# Reading the surface of PksJ with a nanobody

The nanobody in this design run covers a patch of short helices and loops on the bacterial polyketide synthase PksJ, where a string of aspartates lies beside a few hydrophobic side chains.

Target sequence, possibly a single domain of the protein: MDKEQLINYMKMTLAEIIGCDADDIDENTSFFKLGITSVQALKVINKMRKKLNVEINPAAIFQYKCISDLAAYFLTLI

Starting nanobody: QVQLVESGGGLVQAGDSLRLSCAASGRTSSTGSMGWFRQALGKEREFVAVIKGSDGRTYYTDSVKGRFTISRDNAKNTVYLQMNSLKPEDTAVYYCARIIMLKSSESSFELRVLYWGQGTQVTVSS

The predicted pose of the binder on its target:
Amino acid sequence: MDKEQLINYMKMTLAEIIGCDADDIDENTSFFKLGITSVQALKVINKMRKKLNVEINPAAIFQYKCISDLAAYFLTLI
Amino acid sequence: QVQLVESGGGLVQAGDSLRLSCAASGRTSSTGSMGWFRQALGKEREFVAVIKGSDGRTYYTDSVKGRFTISRDNAKNTVYLQMNSLKPEDTAVYYCARIIMLKSSESSFELRVLYWGQGTQVTVSS
Repeated sequence: MDKEQLINYMKMTLAEIIGCDADDIDENTSFFKLGITSVQALKVINKMRKKLNVEINPAAIFQYKCISDLAAYFLTLI
Repeated sequence: QVQLVESGGGLVQAGDSLRLSCAASGRTSSTGSMGWFRQALGKEREFVAVIKGSDGRTYYTDSVKGRFTISRDNAKNTVYLQMNSLKPEDTAVYYCARIIMLKSSESSFELRVLYWGQGTQVTVSS
């Protein structure tokens, strides 16, 4: 799975969780500006743990503040 | 970083038409949802029109239906508001916005604004 494929998967996952079209989500817009709640952030992390079959510290969403940065981090884990 | 630049505002008379433009630049999807809002003096900013990026569907506040049309030029990453049959109560600062359309029920959306433009003044004299 390359970075573009991972970003697209993360856009679709977040869009499903927050209830919008994936096209409305820019990968460089911060999770804070997107209005992501802590519950929604945990749901994203849990889906990514299952998808990538790796342990992920939930604090990663605070360290990697948009989909593009978080995807780059995830690629280092797989 | 997204920048939205409005143009086309001005002073017109009741019954006139005016076309606003909003050019988007920076790191943003050209297929994301865009909208127009307005704020009259002493009033809260209100929704005017939105174009949904995924399918191009349009939605309007009741007071402008049949008079205003939102459209976009994907090649220029530009959104337009054609305003016909202008009335003095349309006088306001008009803002372009990059938005997320959040499902709130089966047939309704909540709008979350990610980025605002600086605004352009439209004044309609009687």

All structures and binding outcomes here come from a model, and none has been measured. Residues are numbered sequentially along each chain, without an antibody numbering scheme. Each candidate alters the running best, initially the starting nanobody, and its changes are carried forward only if it comes out ahead.

## Candidate 1: Ser29Leu and Leu102Ile

In the binder's CDR1 loop, Ser29 hydrogen-bonds through its backbone to target Asp26, while Leu102 in CDR3 rests against target Ile18. The computed result is essentially unchanged. Leu29 makes no lasting contact, Ile102 only grazes the target, and binder Thr28 and Arg98 lose their bonds to target Asp26. The contacts don't explain why this costs so little.

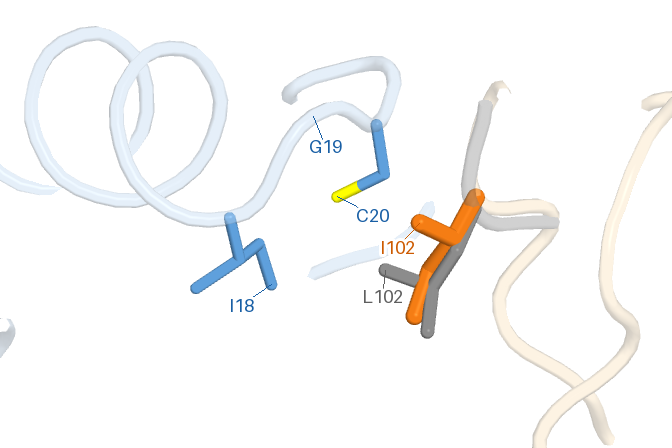
Leu102Ile beside target Ile18, Gly19 and Cys20, with the old side chain gray, the new one orange and target residues blue. Dashes in these pictures mark polar contacts in a single prediction; the description keeps to bonds found in a majority of the models.

## Candidate 2: Arg27His and Tyr115Asp

Binder Arg27 skims target Asp26 and Asn28. Tyr115, in CDR3, hydrogen-bonds to target Thr29 and lies against target Lys33. The pair underperforms badly in silico, and the model finds no reliable pose. Trading an aromatic ring for a negative charge near an acidic surface is a plausible cause.

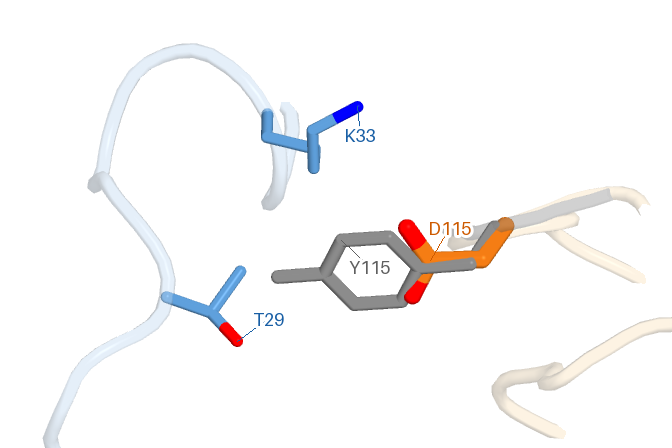
Tyr115Asp, laid onto the earlier pose, with target Thr29 and Lys33.

## Candidate 3: Ser29Thr and Thr31Lys

Both changes fall in CDR1, where Ser29 bonds to target Asp26 and Thr31 brushes target Asp23. Together they are expected to make little difference. Lys31 settles against target Asp23, but binder residues 28 and 29 lose their hydrogen bonds to Asp26, so gain and loss may cancel.

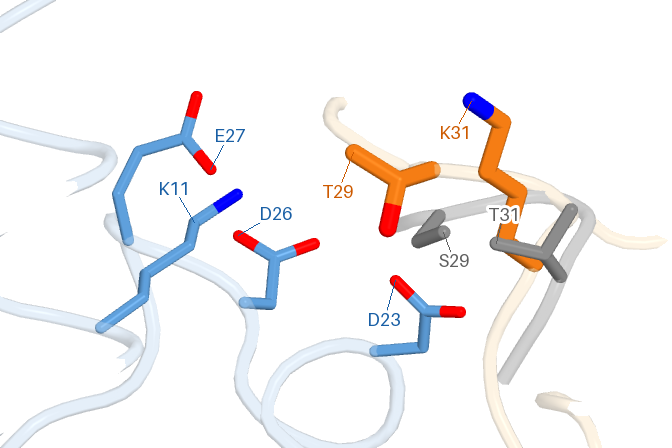
Ser29Thr and Thr31Lys near target Asp23 and Asp26.

## Candidate 4: Ser29Lys and Lys52Leu

Ser29 again starts with its backbone bond to target Asp26, and Lys52 in CDR2 forms a salt bridge with target Asp21. The combination is computed to be strongly unfavorable. Leu52 finds no stable partner, Lys29 hardly reaches target Glu27, and binder Thr28 and Arg98 release Asp26. Candidate 1 tolerates similar losses at Asp26, which points toward the missing charge at position 52.

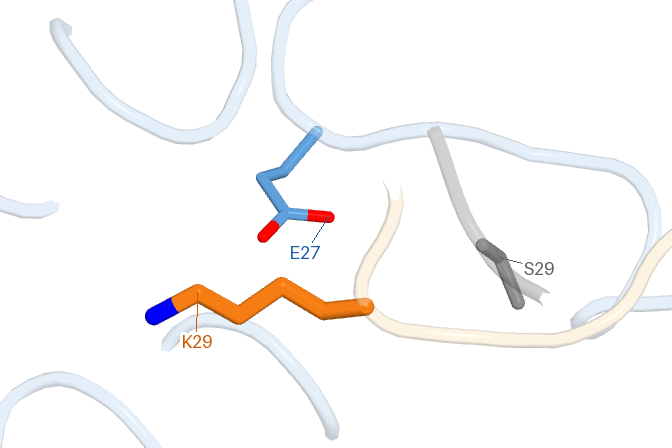
Ser29Lys near target Glu27, with the old binder laid onto the new pose.

## Candidate 5: Lys52Asn and Leu114Tyr

Binder Lys52 pairs with target Asp21. Leu114, in CDR3, nestles against target Lys33 and Leu34 and bonds to Lys33 through its backbone. These changes are expected to hurt greatly, leaving the pose uncertain. Another loss of charge at position 52 could be responsible, so tyrosine cannot be judged separately.

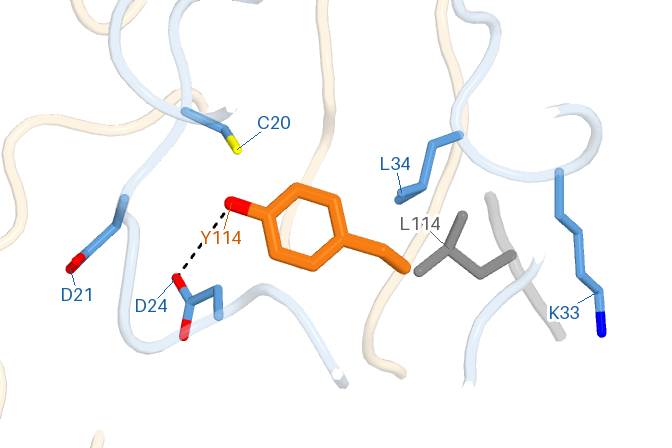
Leu114Tyr with target residues including Lys33 and Leu34.

## Candidate 6: Ser33Thr and Ile99Lys

Binder Ser33, in CDR1, hydrogen-bonds to target Asp24 through both backbone and side chain, while Ile99 in CDR3 scarcely meets it. The candidate underperforms severely in silico, with no dependable pose. Threonine's extra methyl may crowd the site, or lysine may disturb the base of CDR3.

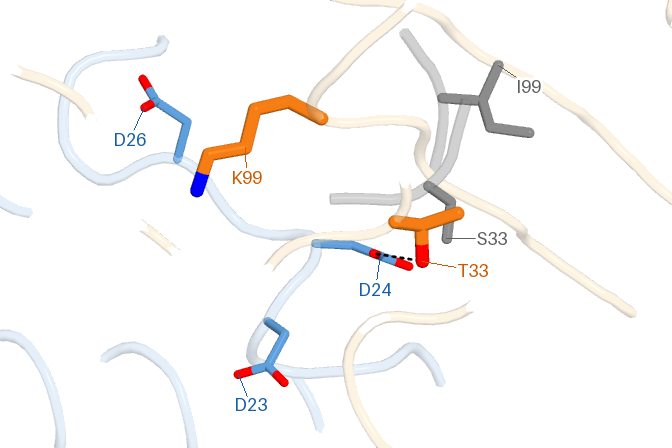
Ser33Thr and Ile99Lys near target Asp23, Asp24 and Asp26.

## Candidate 7: Ser29Lys and Ser33Asn

These binder serines hydrogen-bond to target Asp26 and Asp24, respectively. Replacing both is computed to be highly unfavorable. Lys29 gains a salt bridge with target Glu27 but approaches the like charge of target Lys11. Asn33 bonds to Asp24 without the backbone link, and binder Ser54 leaves target Asp21, suggesting that the larger residues shift the fit.

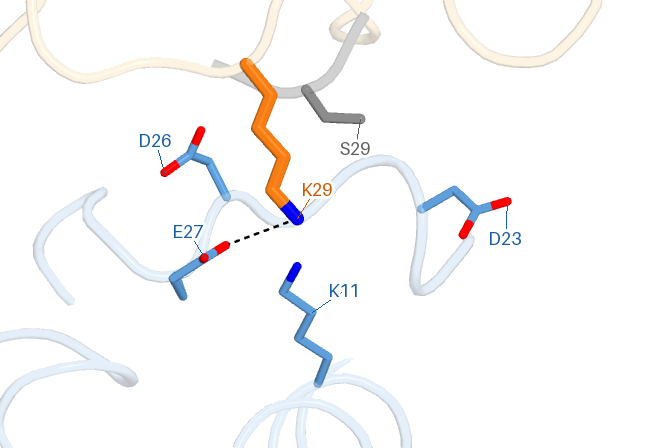
Ser29Lys among target Lys11, Asp23, Asp26 and Glu27.

## Candidate 8: Met101Leu and Arg112Lys

In CDR3, Met101's backbone bonds to target Asp24, and Arg112 bonds to the backbone of target Leu34. This pair is expected to hurt. Leu101 keeps the backbone bond, but Lys112 merely leans on Leu34, and binder Leu114 stops packing against target Lys33. That edge of the interface probably loosens.

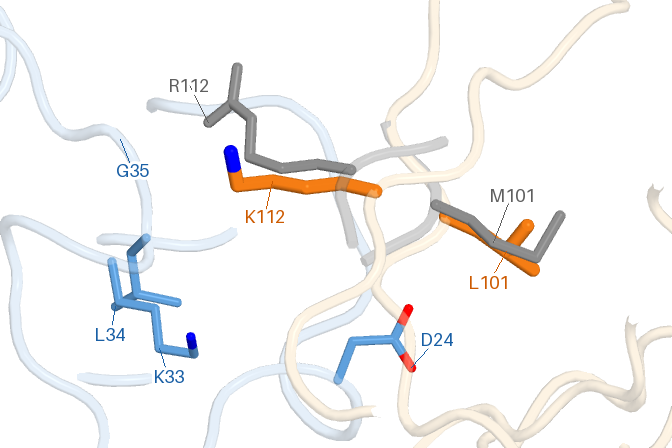
Met101Leu and Arg112Lys near target Asp24 and Leu34.

## Candidate 9: Thr28His and Leu102Asn

Binder Thr28 hydrogen-bonds to target Asp26, and Leu102 covers target Ile18. In silico, the candidate underperforms by a wide margin. His28 touches Asp26 without bonding, Asn102 leaves Ile18, and binder Leu114 slips off target Leu34. A polar amide is likely a poor substitute for leucine on a hydrophobic spot.

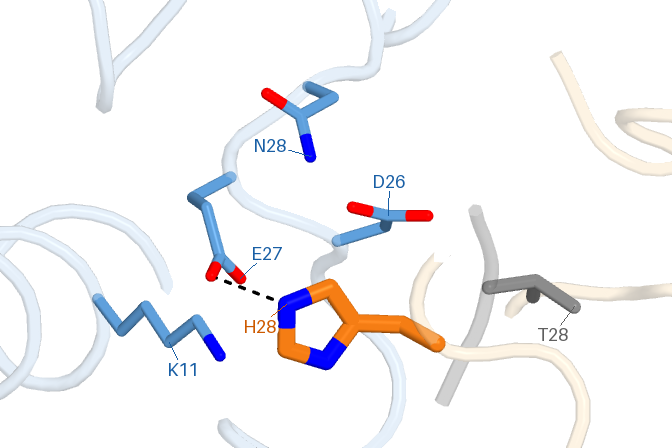
Thr28His near target Asp26, Glu27 and Asn28.

## Candidate 10: Thr31His and Ile100Lys

Binder Thr31 lightly touches target Asp23, while Ile100 in CDR3 fits against target Cys20 and Asp24. The changes are computed to be very unfavorable, and no convincing pose emerges. Even beside an aspartate, position 100 may need hydrophobic packing more than charge.

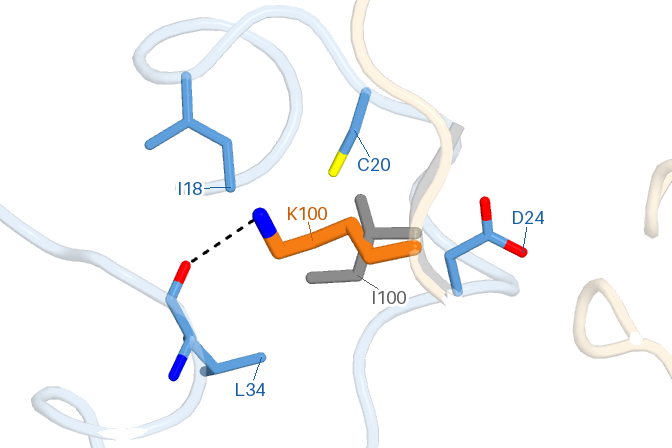
Ile100Lys among target Ile18, Cys20, Asp24 and Leu34.

## Candidate 11: Ser33Tyr and Ile100Trp

Binder Ser33 bonds to target Asp24, and Ile100 sits against Asp24 and Cys20. These aromatic replacements are expected to hurt severely. The model cannot place the binder with confidence, perhaps because the rings overfill the center of the interface.

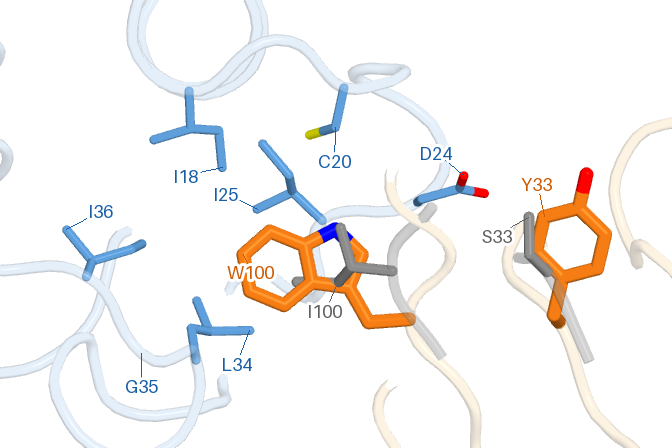
Ile100Trp and Ser33Tyr with target residues including Cys20, Asp24 and Leu34.

## Candidate 12: Arg112Gln and Leu114Ser

Binder Arg112 bonds to the backbone of target Leu34, and Leu114 lies against target Lys33 and Leu34. The candidate underperforms in silico. Gln112 preserves the bond, but Ser114 is barely in contact, and binder Arg98 loses its polar links to target Asp24 and Asp26. New packing by binder Ile100 and Tyr115 apparently cannot compensate.

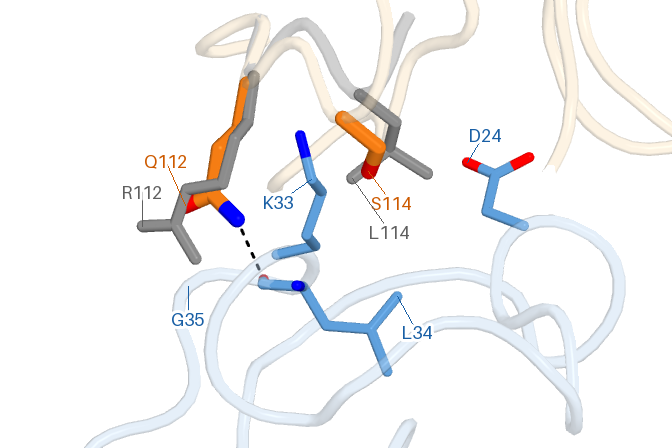
Leu114Ser and Arg112Gln beside target Lys33, Leu34 and Gly35.

## Candidate 13: Thr28Tyr and Ser33Tyr

Binder Thr28 and Ser33 hydrogen-bond to target Asp26 and Asp24, respectively. Tyrosine at both sites is computed to be deeply unfavorable. Neither tyrosine keeps those bonds, binder Met101 loses its bond to Asp24, and binder Ser54 leaves target Asp21. Although binder Thr31 gains a hold on target Asp23, the bulk seems to disrupt the central network.

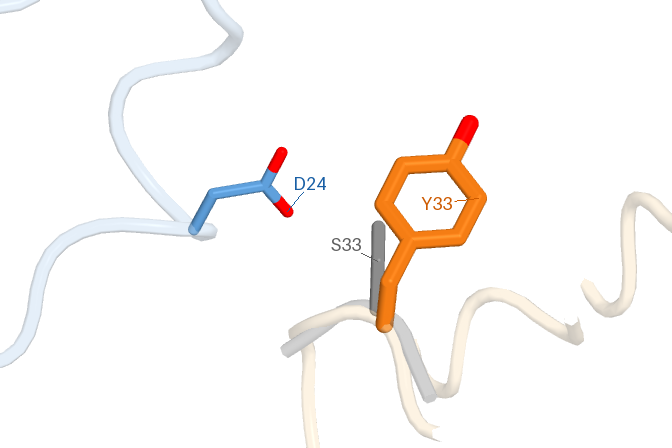
Ser33Tyr beside target Asp24.

## Candidate 14: Arg98Tyr and Lys103Leu

In CDR3, Arg98 contacts target Asp24 and forms a salt bridge with target Asp26, while Lys103 bonds backbone to backbone with target Gly19. The pair is expected to hurt a great deal. Leu103 keeps its bond, but Tyr98 disengages and binder Leu102 leaves target Ile18. Removing positive charges opposite an acidic patch probably contributes.

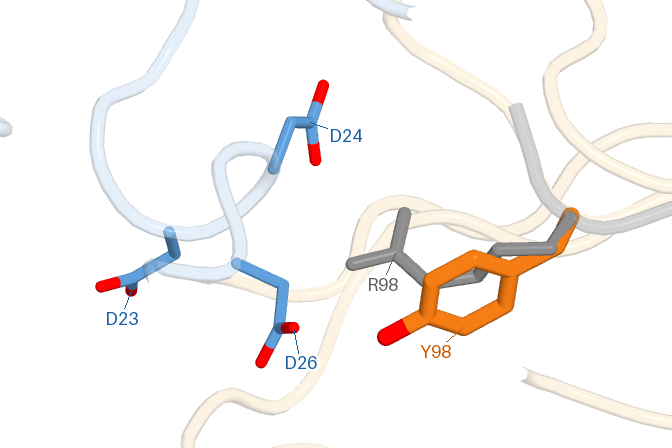
Arg98Tyr near target Asp23, Asp24 and Asp26.

## Candidate 15: Ser33Ala and Lys103Arg

Binder Ser33 offers its hydroxyl and backbone to target Asp24, and Lys103's backbone meets target Gly19. This candidate underperforms in silico. Both backbone bonds survive, and Arg103 adds packing against target Gly19 and Cys20, leaving the lost hydroxyl as the likeliest cost.

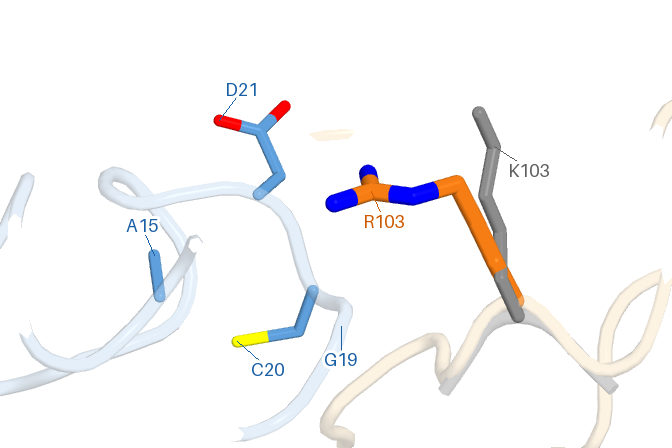
Lys103Arg near target Gly19, Cys20 and Asp21.

## Candidate 16: Thr31Arg and Lys52Arg

Binder Thr31 just reaches target Asp23, and Lys52 pairs with target Asp21. The combination is computed to be favorable and becomes the running best, carrying both arginines forward. Arg31 lies along Asp23 and forms a salt bridge with it. Arg52 stays positive but only grazes Asp21, so the gain probably comes from position 31.

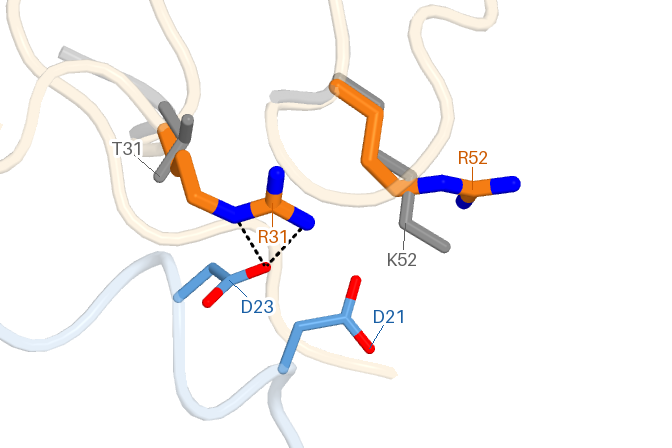
Thr31Arg and Lys52Arg with target Asp21 and Asp23.

## Candidate 17: Arg31Lys and Arg52Tyr

Binder Arg31 now bridges to target Asp23, while Arg52 skims target Asp21. Against the new running best, these changes are expected to hurt badly. Lys31 keeps the packing without the salt bridge, and Tyr52 makes no lasting contact. Again, a neutral residue at position 52 may be costly.

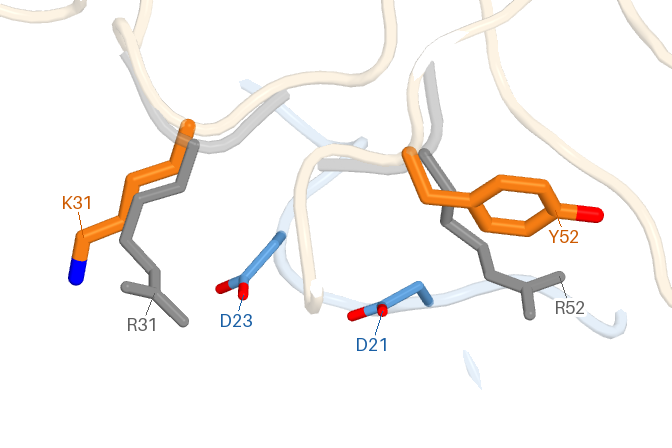
Arg31Lys and Arg52Tyr with target Asp21 and Asp23.

## Candidate 18: Arg27Ser and Gly32Asp

In CDR1, Arg27 now rests on target Asn28, and Gly32 brushes target Asp23 and Asp24. The candidate underperforms heavily in silico and has no trustworthy pose. The new aspartate would likely repel the target's own, just as a positive charge is removed.

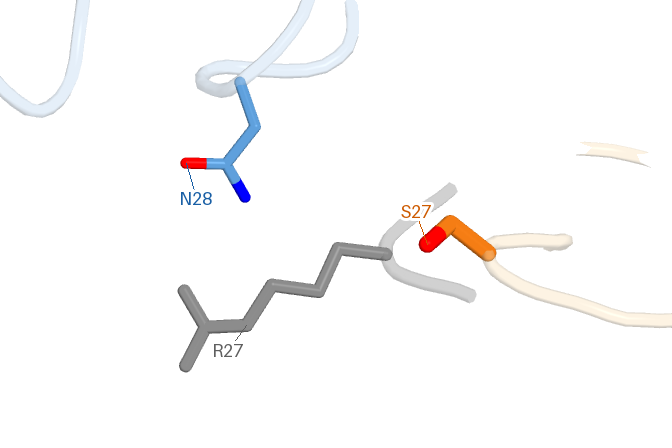
Arg27Ser beside target Asn28.

## Candidate 19: Arg52Lys and Leu114Phe

Binder Arg52 grazes target Asp21, and Leu114 lies against target Lys33 and Leu34, with a backbone bond to Lys33. The candidate outperforms the running best in silico, and both changes are kept. Lys52 restores the salt bridge with Asp21, Phe114 spreads across target Asp26, Thr29 and Leu34, and binder Ile100 and Arg112 reach target Leu34 and Gly35, respectively. These gains appear to outweigh the loss of binder Arg31's salt bridge, Arg98's contacts with target Asp24 and the backbone bond to Lys33.

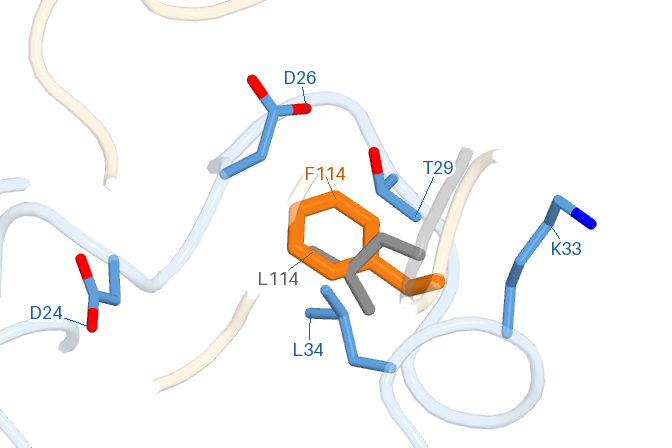
Leu114Phe near target Asp26, Thr29 and Leu34.

## What this target wants

Candidate 19 is the overall best. It differs from the start only by Thr31Arg and Leu114Phe, yet is computed to be far more favorable, with a confidently modelled interface.

Final nanobody: QVQLVESGGGLVQAGDSLRLSCAASGRTSSRGSMGWFRQALGKEREFVAVIKGSDGRTYYTDSVKGRFTISRDNAKNTVYLQMNSLKPEDTAVYYCARIIMLKSSESSFELRVFYWGQGTQVTVSS

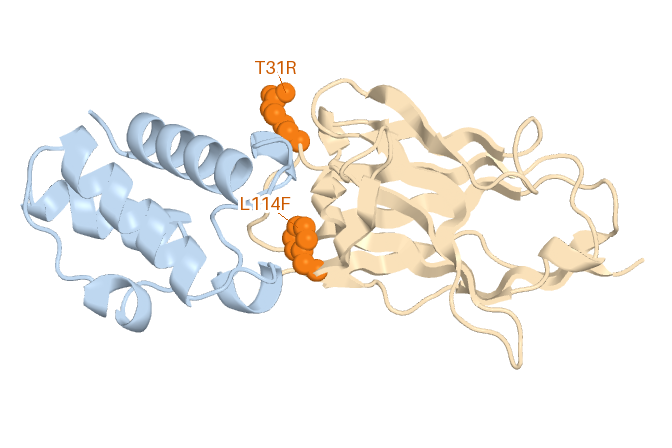
The final complex, with the target pale blue, the binder pale orange and side chains that differ from the start as orange spheres.

Because changes come in pairs, preferences at single positions are inferences. The predictions favor small hydroxyl residues facing the target's aspartates: binder Ser33 at Asp24, Thr28 at Asp26 and Ser54 at Asp21. They also favor a positive charge at binder position 52 and arginine at 31, although the latter's salt bridge does not persist.

In CDR3, they favor hydrophobic packing, with Ile100 against target Cys20 and Leu34, Leu102 on target Ile18, and Phe114 and Tyr115 around target Thr29. Binder positions 101 and 103 bond through their backbones, while Arg112 holds the target's backbone at Leu34 and Gly35.

The predictions argue against new acidic residues, a neutral residue at binder position 52, extra bulk at 33 or 100, and polar or charged replacements for the hydrophobic CDR3 contacts.